# A helical minibinder against a Deinococcus sigma-70 region 2 protein

The surface that the binder covered was largely helical, with aromatic and aliphatic side chains bordered by arginines. It was formed mainly by the two ends of the target chain, a sequence from a Deinococcus RNA polymerase sigma-70 region 2 domain-containing protein.

Target sequence: MEQDLRDIFRDPSSDQALQDSAILLQGLADGDEAALCLLHRQYAGQLLTLAMRQGLSNPEQAVEDAFMLMYRSAGCFTRCALEPSIWIIGMAFWHFRRMRSDSVGSP

Starting binder, 80 residues: QSEFEELREKALSKAKKLKSKKDLTKAMDEFQDKFGESMDKMMEANEDEDDEEFFEKKSKAFKYFQEVMKVFLNKIEELQ

Backbone model:
Amino acid sequence: MEQDLRDIFRDPSSDQALQDSAILLQGLADGDEAALCLLHRQYAGQLLTLAMRQGLSNPEQAVEDAFMLMYRSAGCFTRCALEPSIWIIGMAFWHFRRMRSDSVGSP
Amino acid sequence: QSEFEELREKALSKAKKLKSKKDLTKAMDEFQDKFGESMDKMMEANEDEDDEEFFEKKSKAFKYFQEVMKVFLNKIEELQ
Repeated sequence: MEQDLRDIFRDPSSDQALQDSAILLQGLADGDEAALCLLHRQYAGQLLTLAMRQGLSNPEQAVEDAFMLMYRSAGCFTRCALEPSIWIIGMAFWHFRRMRSDSVGSP
Repeated sequence: QSEFEELREKALSKAKKLKSKKDLTKAMDEFQDKFGESMDKMMEANEDEDDEEFFEKKSKAFKYFQEVMKVFLNKIEELQ
């Protein structure tokens, strides 16, 4: 389980993986729903692992909500000069952290 | 901004001082909780997530968070 966190936060192994994600995030900023689908395919597994390690009651829904948040916020990525994975994981961590704080009253 | 930078500096200082996997793991977990609390306060103060200045602050925080996590995880791995 700690090994999964190490994989998420290890240094990027390839510049090509970073370039592909940046292209998809730029597509998201342009409103391209196909880019959203491709990002979901690439990151949903990693984000689900992160959501589960936060102890969320509905980690699958949390992942879907995180992608909706990223879709709404993609314009900010293009201004932030961050590596795509840093932005994606950071947005997801914050969202999952907030959901954990709100889980006291959840069904 | 300065709150996140202070958390970063304190966590990096702990990562340098601590020598056991157990202590490093505990300090890393504490950092995640404190950093998350600071992120929650920043987000609660700004409900408009589309605010450009606010997103820049979030992005800086994400950079600090992942920098610190990498330091802890690399040190823990080295001790294994």

Helix 2 of the binder lay against target Phe93, Trp94, Arg97 and Arg100. Helix 3 ran from target Cys76 and Leu82, across Gly90, to Phe9 and Leu5. Each candidate carried one swap in the binder and was compared with the incumbent, the best design up to that point. All structures and effects on binding were computed predictions, and none was measured.

## The middle of the two binding helices

The first swap, Q32L, replaced a helix 2 glutamine that only grazed target Phe93. The candidate was predicted to bind about as well as the starting design, which remained the incumbent. The leucine packed against target Phe9 and Phe93, but the binder shifted, and its Asp40 lost a salt bridge to target Arg97. Gains and losses may have cancelled.

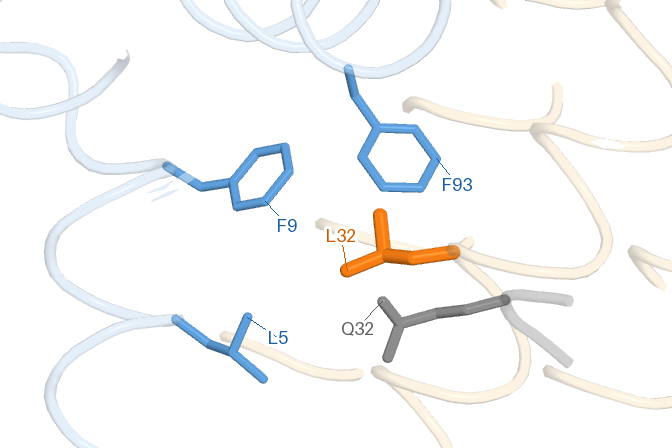
Q32L, with the old side chain in gray, the new one in orange, and target Leu5, Phe9 and Phe93 in blue. In every panel, a dashed line is a polar contact in that particular model; a bond that most other predictions lack is treated as absent in the text.

On helix 3, Q66Y changed a glutamine that touched target Phe9 and Ile86 and hydrogen-bonded to the Ile86 backbone. Predicted binding improved, and this candidate became the incumbent. The tyrosine lay against target Ser85, Ile86 and Ile89. A broad ring probably covered the two isoleucines well enough to outweigh the lost hydrogen bond.

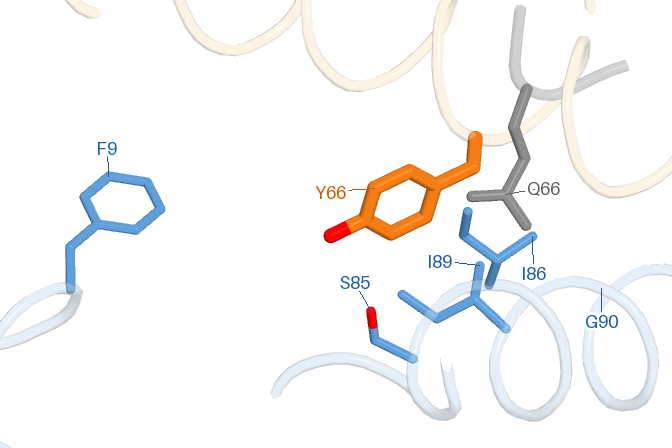
Q66Y beside target Phe9, Ser85, Ile86, Ile89 and Gly90.

Binder Gln32 now brushed target Leu50, Arg53, Gln54 and Phe93, and Q32R put an arginine there. This candidate was predicted to bind far worse and was dropped. It could not be placed reliably on the target, so there were no new contacts to read. A long, positive side chain may have been both crowded and repelled near target Arg53.

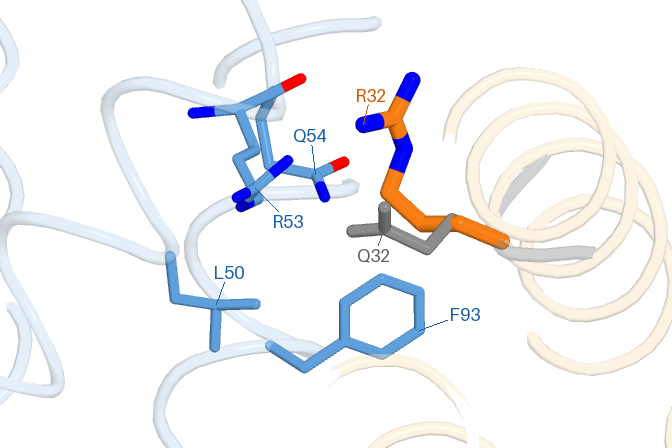
Q32R laid onto the earlier design's pose, with target Leu50, Arg53, Gln54 and Phe93.

Further along helix 2, M39R replaced a methionine resting on target Phe93 and Trp94. Predicted binding fell sharply, so the methionine stayed. No dependable arrangement of the complex emerged. Arginine can stack on exposed rings, but here the swap probably forced a charge into a nonpolar contact, close to the target's own arginines.

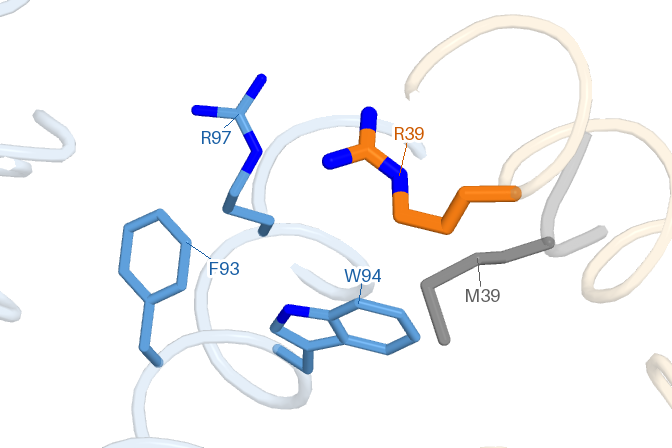
M39R with target Phe93, Trp94 and Arg97.

F62V shortened a helix 3 side chain that spanned target Leu82, Trp87, Gly90 and Met91. The valine version was predicted to bind worse and was set aside. It reached only Gly90 and Met91, and as the binder shifted, its Met39 and Met43 lost contact with target Phe93 and Trp94, respectively. Glycine leaves a hollow on a helix surface, which the ring probably filled better than valine could.

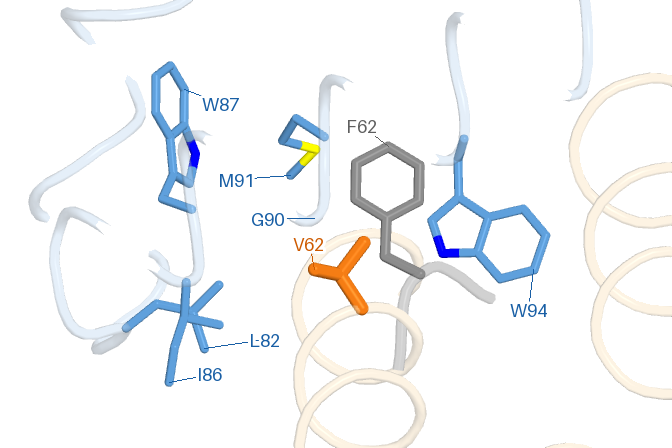
F62V among target Leu82, Ile86, Trp87, Gly90, Met91 and Trp94.

Q32N kept the amide of binder Gln32, loosely in touch with target Leu50, Arg53, Gln54 and Phe93, on a side chain one carbon shorter. Predicted to bind better, this candidate took over as incumbent. The asparagine only skimmed target Leu50, Gln54, Phe93 and Arg97, and binder Phe62 lost contact with target Trp87, so the contacts did not explain the gain. A compact, neutral residue may simply have fitted more easily.

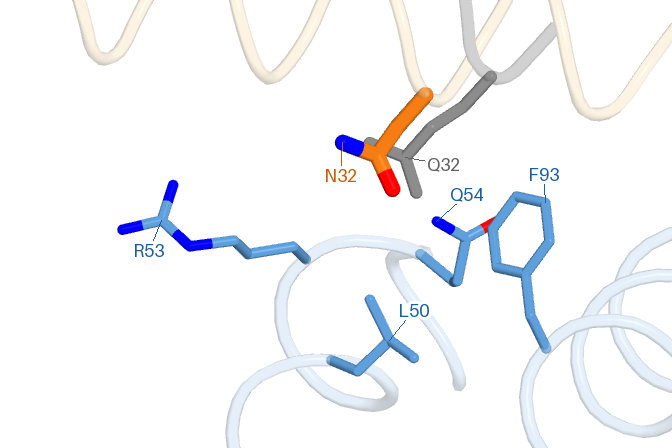
Q32N near target Leu50, Arg53, Gln54 and Phe93.

In that incumbent, binder Phe62 lay against target Leu82, Gly90, Met91 and Trp94, and F62D exchanged its ring for a carboxylate. The prediction was for far worse binding, and phenylalanine was retained. The aspartate hydrogen-bonded to target Trp94 but reproduced none of the ring's packing. Like valine, it was probably too small, with the added cost of stripping water from a charge.

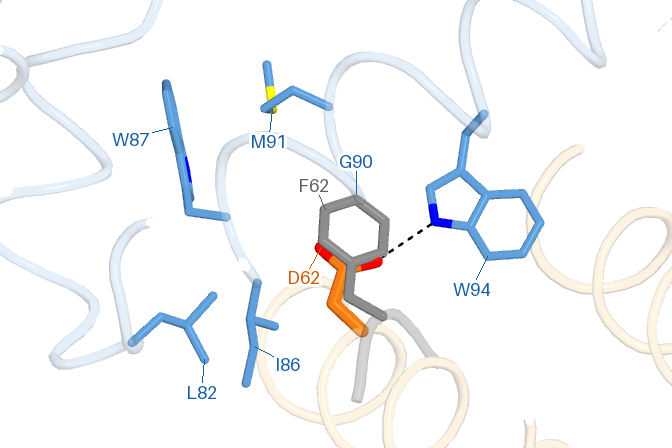
F62D among target Leu82, Ile86, Trp87, Gly90, Met91 and Trp94.

## The edge around target Arg97

D40Q removed the charge from a helix 2 aspartate that formed a salt bridge with target Arg97. The candidate was predicted to bind better, and the swap was carried forward. Glutamine hydrogen-bonded to target Arg97, including its backbone, and to Ser101, while packing against both. Binder Phe62, Phe65 and Leu73 also picked up contacts with target Trp87, Phe9 and Leu5, respectively. The longer amide, able to donate as well as accept hydrogen bonds, seemed to suit this edge better than a simple charge pair.

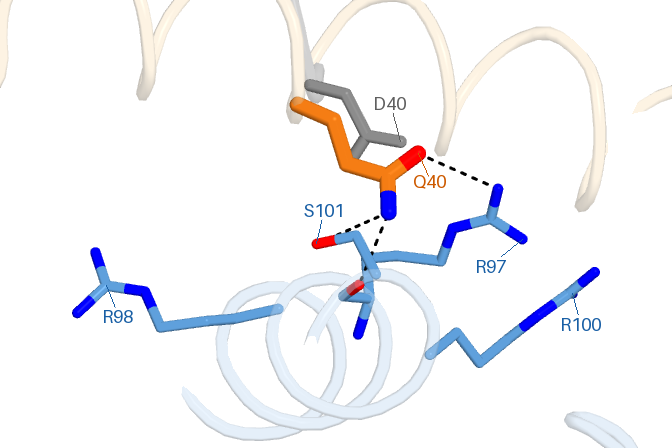
D40Q with target Arg97, Arg98, Arg100 and Ser101.

## The target's N-terminal helix

Near the end of helix 3, E77F replaced a glutamate that lay along target Arg6 and formed a salt bridge with it. Modelled binding was far worse, leaving the incumbent in place. The phenylalanine touched target Gln3 and Arg6, but the binder moved, and its Asn32 and Gln40 lost hydrogen bonds to target Gln54 and Arg97. The glutamate may have helped hold the whole binder in register.

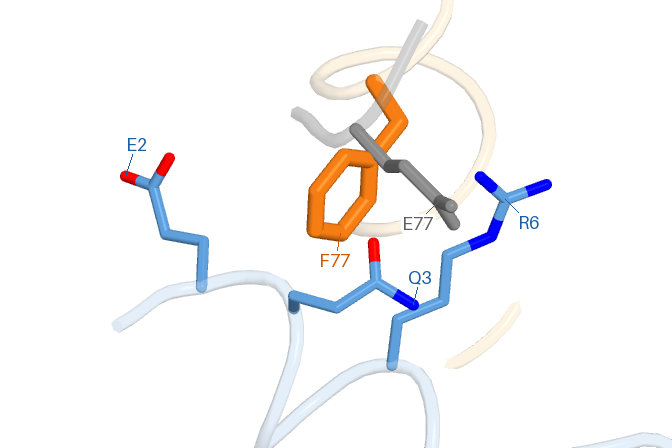
E77F beside target Glu2, Gln3 and Arg6.

Two turns back along the same helix, M69R changed a methionine that leaned on target Phe9. This candidate was predicted to bind far worse and was discarded. Its position on the target was too uncertain to interpret. As at binder position 39, the likely trouble was a charge where a flexible, nonpolar side chain had covered an aromatic ring.

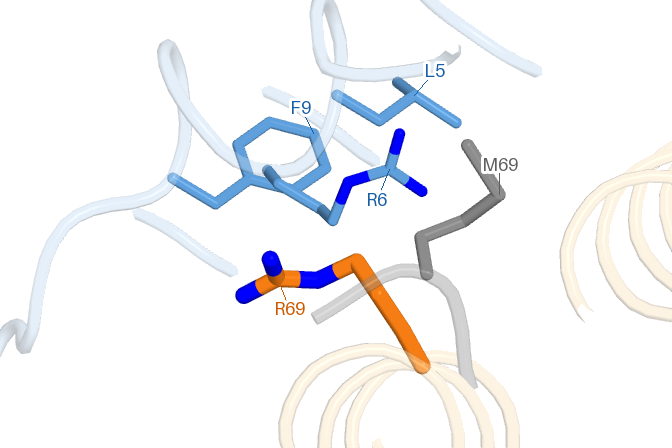
M69R with target Leu5, Arg6 and Phe9.

## Around target Trp94

M43T put a small, branched residue in place of a helix 2 methionine that contacted target Trp94. Predicted binding was essentially unchanged, and the incumbent kept its methionine. Threonine still reached Trp94, which may explain the tolerance, although binder Phe54 lost its contact with that ring and binder Gln40 lost a hydrogen bond to target Arg97.

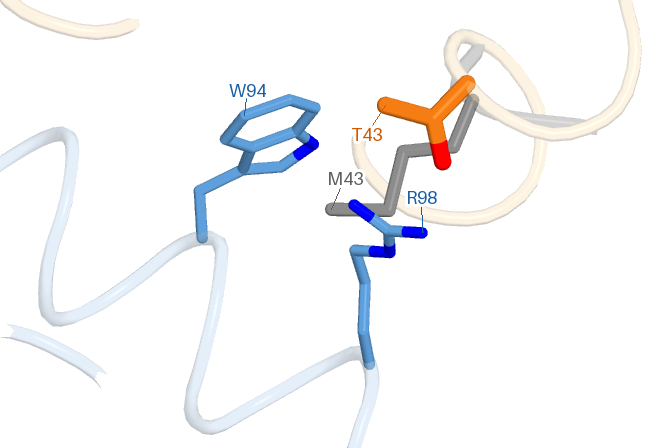
M43T next to target Trp94 and Arg98.

Binder Phe54 met the same tryptophan from helix 3, and F54K turned it into a lysine. The result was predicted to bind worse and was not kept. Lysine found no lasting partner on the target, and binder Gln40 loosened its hold on target Arg97. Losing an aromatic neighbour for target Trp94 was a plausible cause.

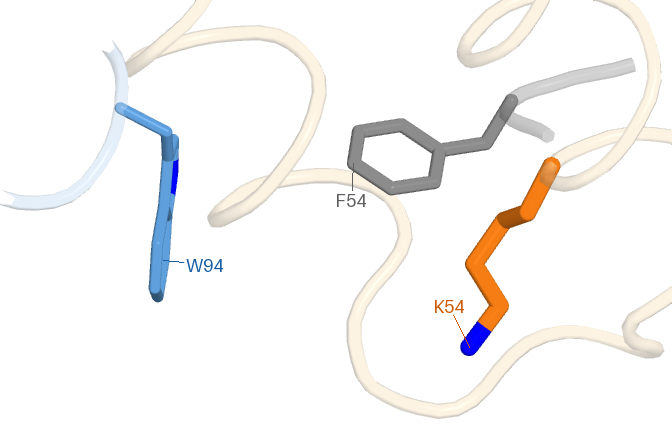
F54K with target Trp94.

## Helix 3 beside target Phe9

L73A trimmed a binder leucine that touched target Leu5 and Phe9. With alanine there, the design was predicted to bind better and became the incumbent. The methyl group contacted target Leu5, Arg6 and Phe9. Binder Met28 and Ile76 also reached target Leu5, and binder Glu47 gained a hydrogen bond to target Trp94, while binder Phe65 left target Phe9. The smaller residue probably let the target's N-terminal helix settle closer.

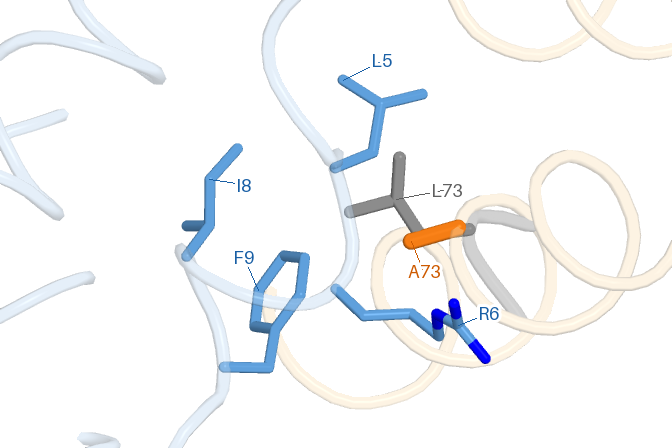
L73A against target Leu5, Arg6, Ile8 and Phe9.

Y66A trimmed the binder's tyrosine, which by then hydrogen-bonded to the backbone of target Phe9 and packed against Phe9, Ser85, Ile86 and Ile89. Predicted binding dropped steeply, and tyrosine stayed. The alanine version gave no trustworthy model of the complex. A methyl group presumably could not bridge the two target helices as glutamine and tyrosine had.

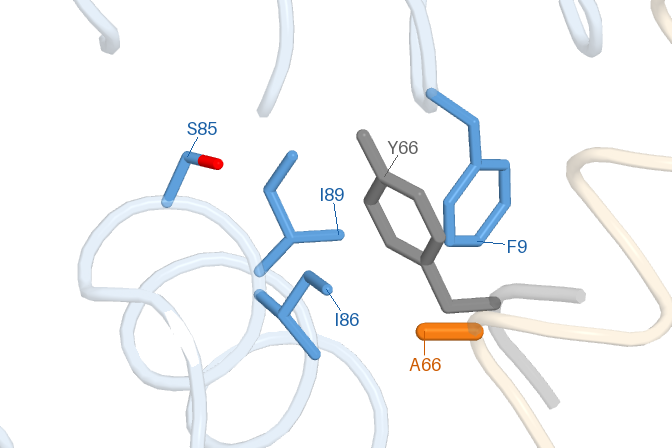
Y66A with target Phe9, Ser85, Ile86 and Ile89.

## The flanks of target Phe93 and Trp94

K58R preserved the charge of a helix 3 lysine that lay on target Trp94. Binding was predicted to be about the same, so the swap was not adopted. Arginine packed on the same ring, suggesting that either long side chain could serve. Some contacts elsewhere, including the hydrogen bond from binder Glu47 to target Trp94, disappeared at no evident cost.

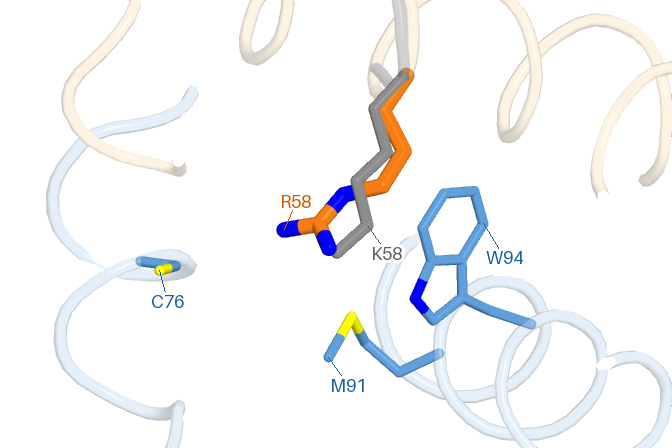
K58R near target Cys76, Met91 and Trp94.

On helix 2, G36M added a side chain where glycine had made only glancing contact with target Phe93 and Arg97. The candidate was predicted to bind far worse, and the incumbent stood. No reliable placement was found to show why. The helices may have approached too closely for methionine to fit, since sparse contacts need not mean spare room.

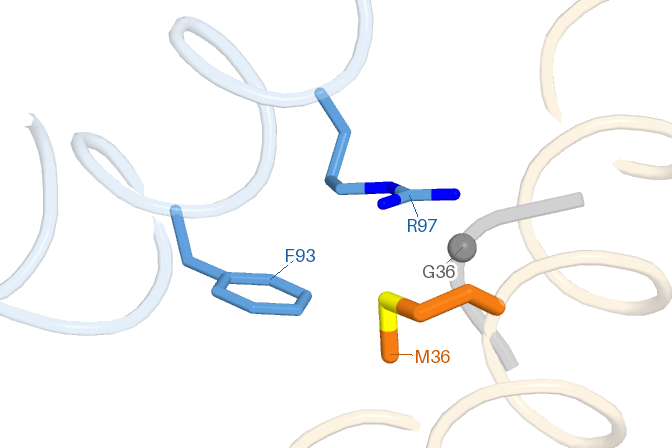
G36M with target Phe93 and Arg97.

## The interface as a whole

The best design carried Q66Y, Q32N, D40Q and L73A, and it was predicted to bind far better than the start, with a confidently modelled interface.

Final binder: QSEFEELREKALSKAKKLKSKKDLTKAMDEFNDKFGESMQKMMEANEDEDDEEFFEKKSKAFKYFYEVMKVFANKIEELQ

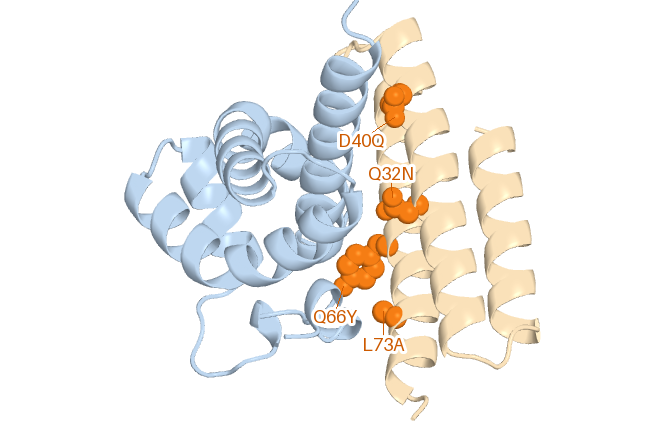
The whole final complex, with the target in pale blue, the binder in pale orange and the side chains that differ from the start as orange spheres.

The predictions favored an aromatic and nonpolar core. Binder Phe62 covered target Gly90 and Met91, while binder Tyr66 linked target Phe9 to Ile86 and Ile89. Binder Met39, Phe54 and Met69 covered the target's aromatic rings. There was more latitude at binder positions 43 and 58, where threonine and arginine still reached target Trp94.

Around that core, the predictions favored neutral amides: a short one at binder position 32, which in the final model hydrogen-bonded to target Gln54, and a longer one at 40 for target Arg97 and Ser101. They also preferred glutamate to phenylalanine at binder position 77, beside target Arg6, and small residues at 36 and 73. The changes to avoid, judged by predicted binding, were arginine at binder positions 32, 39 or 69, loss of the rings at 54, 62 or 66, and a bulky side chain in place of Gly36.